The binder covers a largely helical surface of a CHCH domain-containing protein from Stentor coeruleus, where methionine and leucine side chains lie among charged ones. It is a nanobody, numbered sequentially along its chain rather than by an antibody scheme. All structures and effects here are computed, not measured, with each outcome coming from a comparison of modelled interfaces.

Target sequence: MAHRGFSGSSAPMSYKQCLLSKEMHFECLDEMKSENNYLCPDTWEAYKRWCPEDVRSRLHYMRKKDHYNRSIWSNNTNLG

Starting nanobody: QVQLVESGGGLVRTGGSLRLSCAASGSSLKKYIVKWYRQAPGLQREWIATILSEEIILYASSVEGRFTGSRENEETVYLYLNNLEPEDTAVYYCEVSRFSFGPSYWGQGTQVTVSS

A model of the two together, with the target as the first chain:
């Protein structure tokens, strides 16, 4: 459904805001040690506002992969 | 502990503008979320804006396009009110909280009155 008359004019500017809001949201989730978006409702709303769903899906995938890699590194090293 | 003072309210005519301030005495607001609310007599407090950073700001639909939030220094957050209407008449409050769970801090409020 096309409900925006000229959405292309603001899309490049929204990339910066998407990345900034994603960083804020992921940092909040890291502090909460949870993947429940609703524990960080303010950053969640901004992240949804600025990052399109397909971008969020890719960012979530990369976050999940990053957590897996950190888990493997911790299990394979005697760092404590 | 954050101590907040709102200021900048006053009496303006319809179509007028005001700049509200939310200032932290002796504390930085850099790592805090600043929200603006308003409350008209006899009504529930209404959320109007959330200022996460200089670039990430959310607005209620009732004020989007007319109100603009701004972080111009580490101790003060502003709310610019433009094209004011009598329905904007209220006490305006700022709330400051961390990005995660934690206590909120509120100011005393500043009165905005818009006459026809």

Changes are always made to the binder, and each trial is compared with the template, meaning the best design up to that point.

## Trial 1: positions 53 and 55

With p.Ser53Asn and p.Glu55Thr, both in CDR2, predicted affinity falls. In the template, Ser53 only grazes the target's Met24, while Glu55 forms a salt bridge with target Lys16, hydrogen bonds through the backbone to Gln17 and rests against Leu20. Threonine cannot supply that negative charge, which may matter. The variant has no reliable placement, however, so its new contacts are unknown.

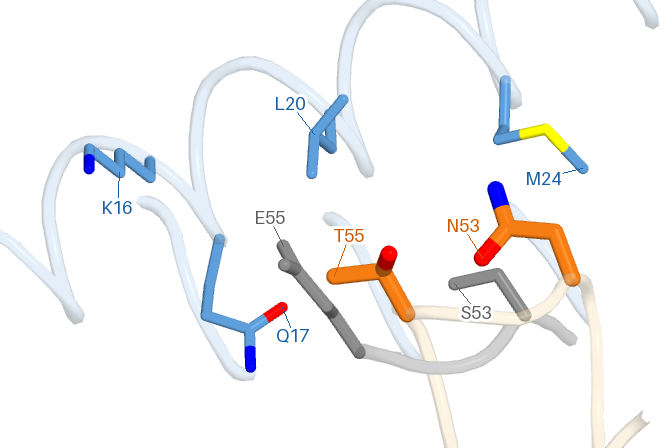
p.Glu55Thr and p.Ser53Asn with target Lys16, Gln17, Leu20 and Met24; old side chains are gray, new ones orange and target residues blue. The close-ups each come from a single predicted structure, whose polar contacts are dashed; some don't hold up in repeat predictions, and the text doesn't count them.

## Trial 2: positions 55, 99 and 100

Combining p.Glu55Gly in CDR2 with p.Phe99Tyr and p.Ser100Ala in CDR3 gives a large predicted loss. Glycine removes the side chain that pairs with target Lys16. Tyrosine adds a hydroxyl to a ring that lightly brushes target Met24, Cys28 and Thr43, and Ser100 has no stable contact to lose. The resulting binding mode is too uncertain to separate these effects.

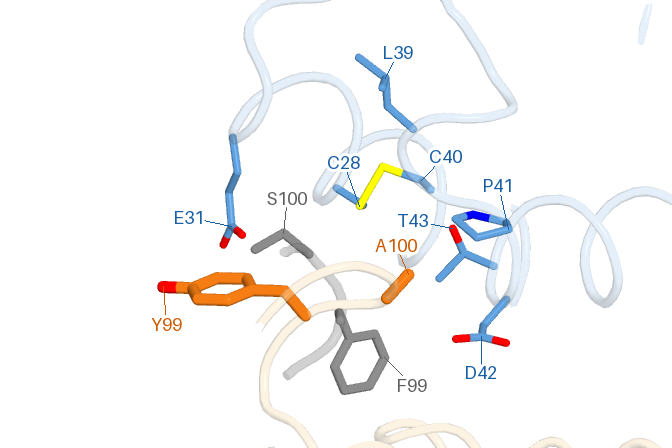
p.Ser100Ala and p.Phe99Tyr overlaid on the template's pose, with target Cys28, Glu31, Asp42 and Thr43.

## Trial 3: positions 33, 35 and 99

The predicted effect of p.Ile33Met and p.Lys35Gly in CDR1, plus p.Phe99Met in CDR3, is strongly negative. The template meets the target's Asp42 with both Ile33, which packs against it, and Lys35, which forms a salt bridge. Taking away that positive partner is a plausible cause. Two flexible methionines arrive at the same time, though, and the model cannot place the variant with confidence.

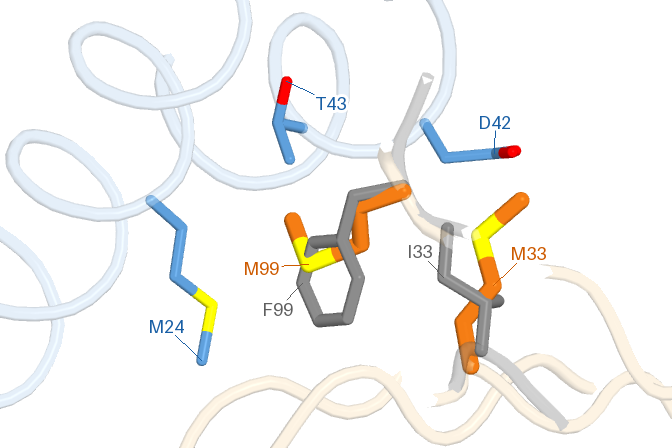
p.Phe99Met and p.Ile33Met superimposed on the template's pose, with target Met24, Asp42 and Thr43.

## Trial 4: positions 52 and 99

The variant carrying p.Leu52Asn in CDR2 and p.Phe99Leu in CDR3 is inferior by the score. It also docks differently. Leu52 lies against target Met24 and Asp42, whereas Asn52 meets Leu20, and Leu99 trades the phenylalanine's faint contacts for a faint one with Glu27. A polar amide probably suits Met24 less well than leucine does, but either change could drive the shift.

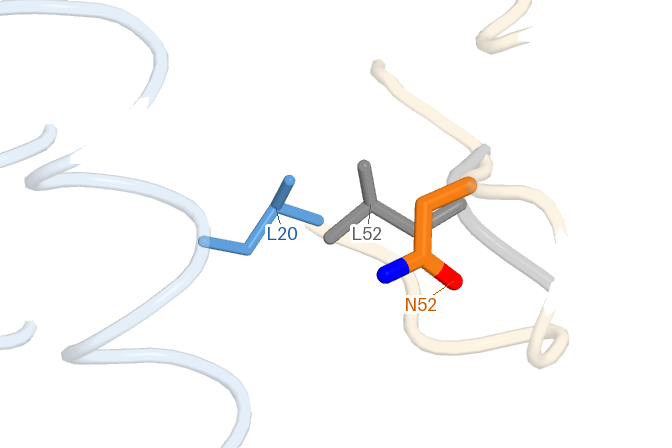
p.Leu52Asn beside target Leu20, with the old binder laid onto the new pose.

## Trial 5: positions 55 and 58

Predicted affinity decreases with the CDR2 pair p.Glu55Gln and p.Leu58Gly. Glutamine keeps the shape of glutamate but lacks the charge for a salt bridge to target Lys16. Glycine deletes the leucine side chain that covers target Glu45, Ala46 and Arg49. Either could weaken the modelled interface, and no dependable pose emerges to distinguish them.

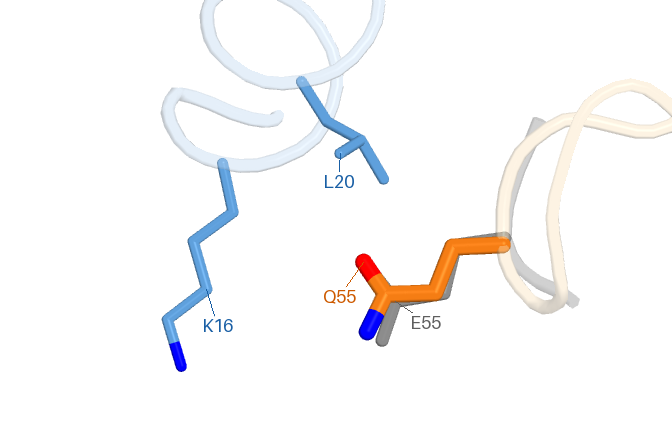
p.Glu55Gln with target Lys16 and Leu20.

## Trial 6: positions 52 and 101

Making p.Leu52Ile in CDR2 and p.Phe101Tyr in CDR3 brings a predicted loss. Ile52 keeps the contact with target Met24 but touches Thr43 in place of Asp42. Tyr101 lies on target Met32 as the phenylalanine does. Isoleucine branches closer to the backbone and may fit less well, but such similar contacts offer no clear explanation.

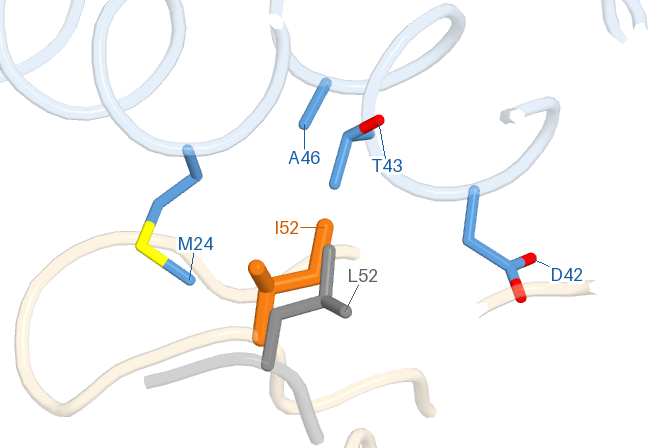
p.Leu52Ile with target Met24, Asp42, Thr43 and Ala46.

## Trial 7: positions 55 and 100

When p.Glu55Arg in CDR2 accompanies p.Ser100Asp in CDR3, predicted affinity falls sharply. Arginine reverses the charge facing target Lys16. Aspartate replaces a serine that has no lasting contact, adding negative charge to a loop near the target's acidic Glu31 and Asp42. Repulsion at either site is possible, though the variant's position is unresolved.

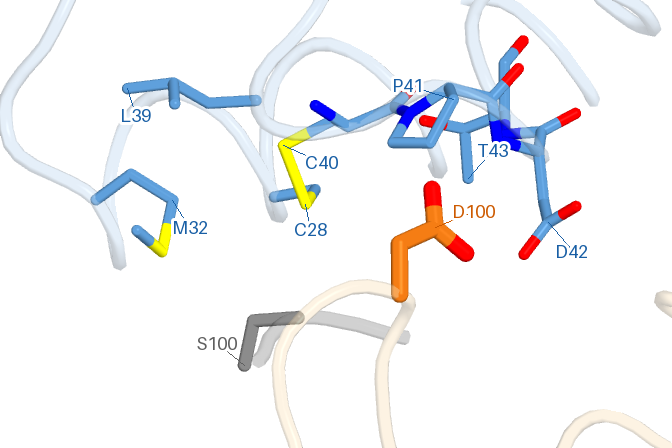
p.Ser100Asp overlaid on the template's pose, with target Cys28, Met32, Asp42 and Thr43.

## Trial 8: positions 97 and 99

With p.Ser97His and p.Phe99Ile, both in CDR3, predicted affinity rises. Ser97 makes no consistent contact, but the longer histidine reaches the target's Asp42 and forms a hydrogen bond. Ile99 packs against target Met24 and Thr43, which the phenylalanine only skims, suggesting that a compact branched side chain seats better here. Either or both may account for the gain, and both enter the template.

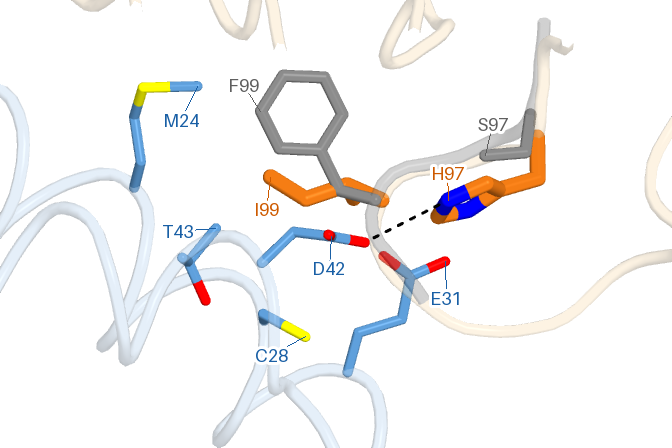
p.Phe99Ile and p.Ser97His with target Met24, Cys28, Asp42 and Thr43.

## Trial 9: positions 35, 100 and 101

Together, p.Lys35Arg in CDR1 and p.Ser100Ala and p.Phe101Gly in CDR3 yield a predicted gain. Arg35 preserves the salt bridge to target Asp42. In the current template, Ser100 hydrogen bonds to target Glu31 and lies against Glu31 and Met32; alanine gives up the bond, keeps that packing and adds Cys28. Gly101 retains only a trace of the phenylalanine's contact with Met32, and the binder's Leu52 picks up target Ala46.

Smaller side chains may let CDR3 settle closer. Ala100 also appears in the unfavorable trial 2, so its value may depend on its neighbors. All three changes are carried forward.

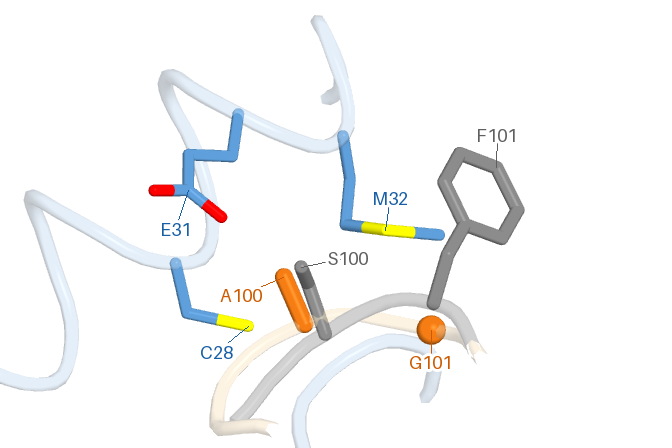
p.Ser100Ala and p.Phe101Gly with target Cys28, Glu31 and Met32.

## Trial 10: positions 30 and 53

The design with p.Lys30Ser in CDR1 and p.Ser53Trp in CDR2 is superior by the score. Neither residue at position 30 holds a contact, while Trp53 turns a glancing touch on target Met24 into real packing. A broad aromatic ring suits methionine, making this the likelier contributor, though it is not tested alone.

Elsewhere, the binder's Glu54 gains target Leu20 and Met24, Ile99 gains Cys28, and Leu52 lets go of Asp42, Thr43 and Ala46. Both changes join the template.

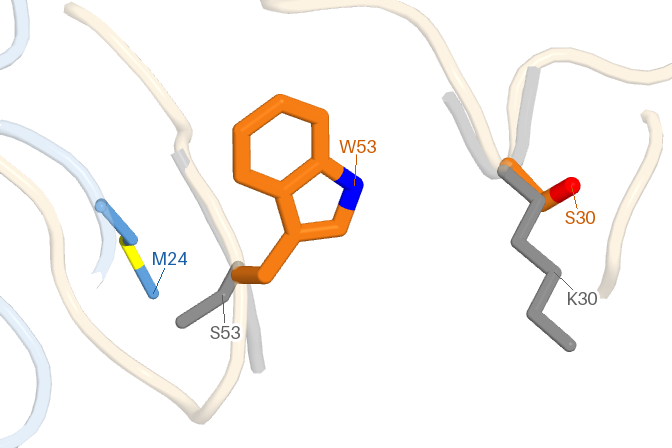
p.Ser53Trp and p.Lys30Ser, shown with target Met24.

## Trial 11: positions 53, 58 and 100

A large predicted loss follows p.Trp53Val and p.Leu58Ile in CDR2 with p.Ala100Arg in CDR3. Val53 still meets target Met24, with a smaller side chain, and Ile58 keeps Glu45 and Ala46 but loses Arg49. Arg100 forms a salt bridge with target Glu31 while abandoning Cys28 and Met32.

The binder's Glu54 and Ile99 also shed their recent gains, although Leu52 regains target Thr43 and Glu55 regains Gln17 and Leu20. The new salt bridge apparently cannot make up for the lost packing.

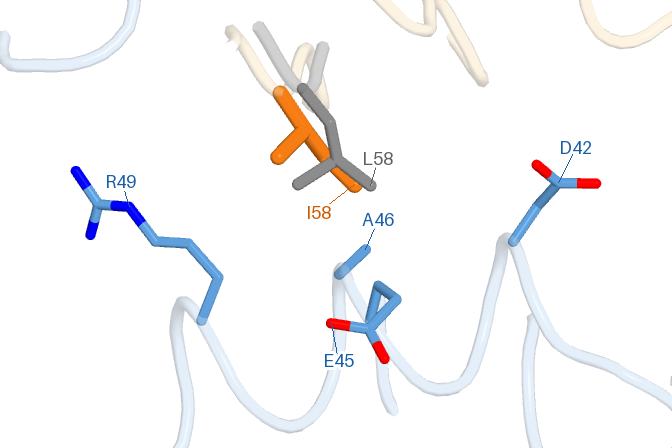
p.Leu58Ile with target Asp42, Glu45, Ala46 and Arg49.

## Trial 12: positions 56 and 58

For p.Ile56Val and p.Leu58Asp in CDR2, the predicted effect is strongly negative. Ile56 spans target Gln17, Leu20 and Met24, and valine offers one carbon less to do so. Aspartate puts a negative charge where leucine lies against the target's Ala46 and acidic Glu45, a likely mismatch despite nearby Arg49. With no trustworthy pose, both explanations remain inferences.

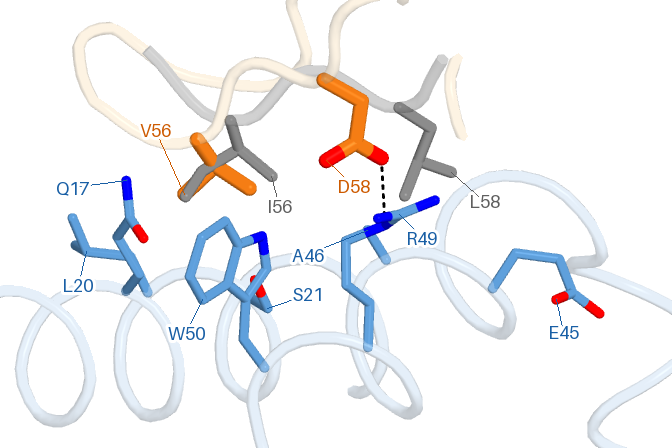
p.Ile56Val and p.Leu58Asp with target Gln17, Leu20, Glu45, Ala46 and Arg49.

## Trial 13: positions 58 and 101

Predicted affinity decreases steeply with p.Leu58His in CDR2 and p.Gly101Ala in CDR3. A flat, polar ring replaces the leucine on target Glu45, Ala46 and Arg49. Gly101 hardly reaches target Met32, but adding a methyl group could restrict the loop's backbone. The model settles on no clear arrangement, leaving the cause open.

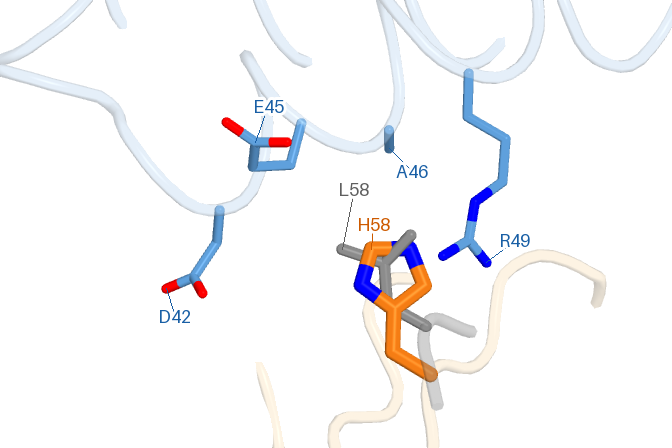
p.Leu58His with target Asp42, Glu45, Ala46 and Arg49.

## Trial 14: positions 53, 99 and 100

Restoring starting residues through p.Trp53Ser in CDR2 and p.Ile99Phe and p.Ala100Ser in CDR3 leaves the design far inferior by the score. Ser53 makes only marginal contact with target Met24. Phe99 keeps Met24, Cys28 and Thr43 but loses Glu27, while Ser100 loses Cys28 and merely brushes Glu31 and Met32.

The binder's Glu54 leaves target Leu20 and Met24, and renewed contacts from Leu52 to Asp42 and Thr43 and from Glu55 to Gln17 do not compensate. This supports the three template residues as a group.

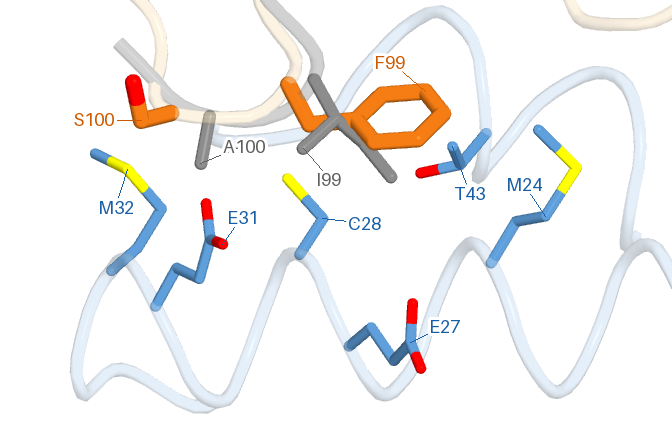
p.Ile99Phe and p.Ala100Ser with target Met24, Glu27, Cys28, Glu31, Met32 and Thr43.

## Trial 15: positions 35 and 50

Pairing p.Arg35Ser in CDR1 with p.Thr50Tyr in CDR2 makes predicted affinity fall a long way. Both template residues engage the target's Asp42, arginine by a salt bridge and threonine by packing. Serine removes the charge, echoing trial 3, and the much larger tyrosine may crowd the site. The variant cannot be positioned reliably.

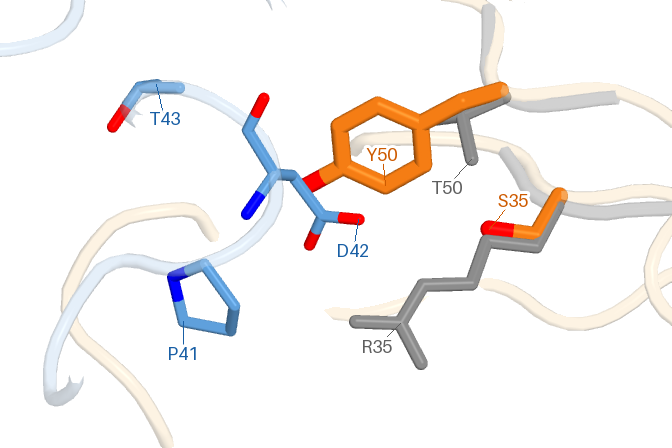
p.Thr50Tyr and p.Arg35Ser overlaid on the template's pose, with target Pro41, Asp42 and Thr43.

## Trial 16: positions 53 and 58

The CDR2 changes p.Trp53Phe and p.Leu58Lys produce a heavy predicted loss. Phenylalanine offers target Met24 a smaller ring. Lysine replaces the leucine over target Glu45, Ala46 and Arg49, where it could pair with the glutamate but also repel the arginine. The docking is too uncertain to show which change matters more.

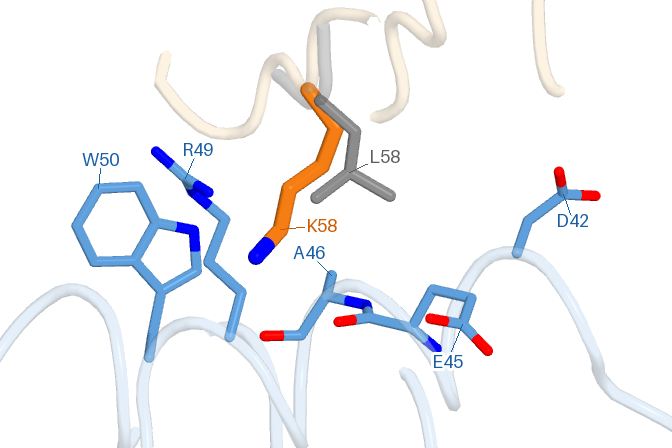
p.Leu58Lys superimposed on the template's pose, with target Glu45, Ala46, Arg49 and Trp50.

## The resulting design

The best design overall comes from trial 10. It has a confidently modelled interface and is far superior to the start by the score. It carries p.Lys30Ser, p.Lys35Arg, p.Ser53Trp, p.Ser97His, p.Phe99Ile, p.Ser100Ala and p.Phe101Gly.

Its sequence is: QVQLVESGGGLVRTGGSLRLSCAASGSSLSKYIVRWYRQAPGLQREWIATILWEEIILYASSVEGRFTGSRENEETVYLYLNNLEPEDTAVYYCEVHRIAGGPSYWGQGTQVTVSS

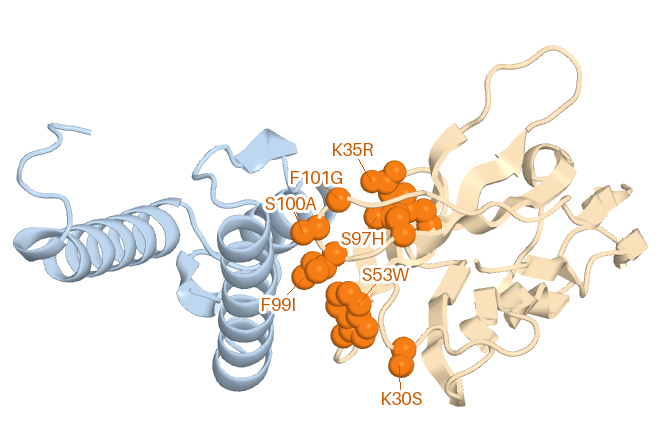
The whole final complex, with the target pale blue, the binder pale orange and side chains that differ from the start as orange spheres.

## What this target wants

The predictions favor surrounding the target's Asp42 with a positive charge at binder position 35, a hydrogen bonding histidine at 97, and packing from Ile33 and Thr50. Around target Met24 they favor hydrophobic cover from Leu52, Trp53, Ile56 and Ile99, with Glu54 lying against Leu20 and Met24. In CDR3, a small alanine at 100 suits target Cys28, Glu31 and Met32, with glycine following at 101.

Binder Leu58 covers target Glu45, Ala46 and Arg49, while framework Glu64 forms a salt bridge with that arginine. Every variant replacing Leu58 shows a predicted loss. The same holds for Glu55 in the starting design, although it is not among the final design's main contacts.

The predictions argue against removing the charge at 35, shrinking Trp53, putting an aromatic ring at 99, or placing charged residues at 58 or 100. Because every trial combines changes, these preferences are best supported as combinations, and whether any of the designs really binds remains unknown.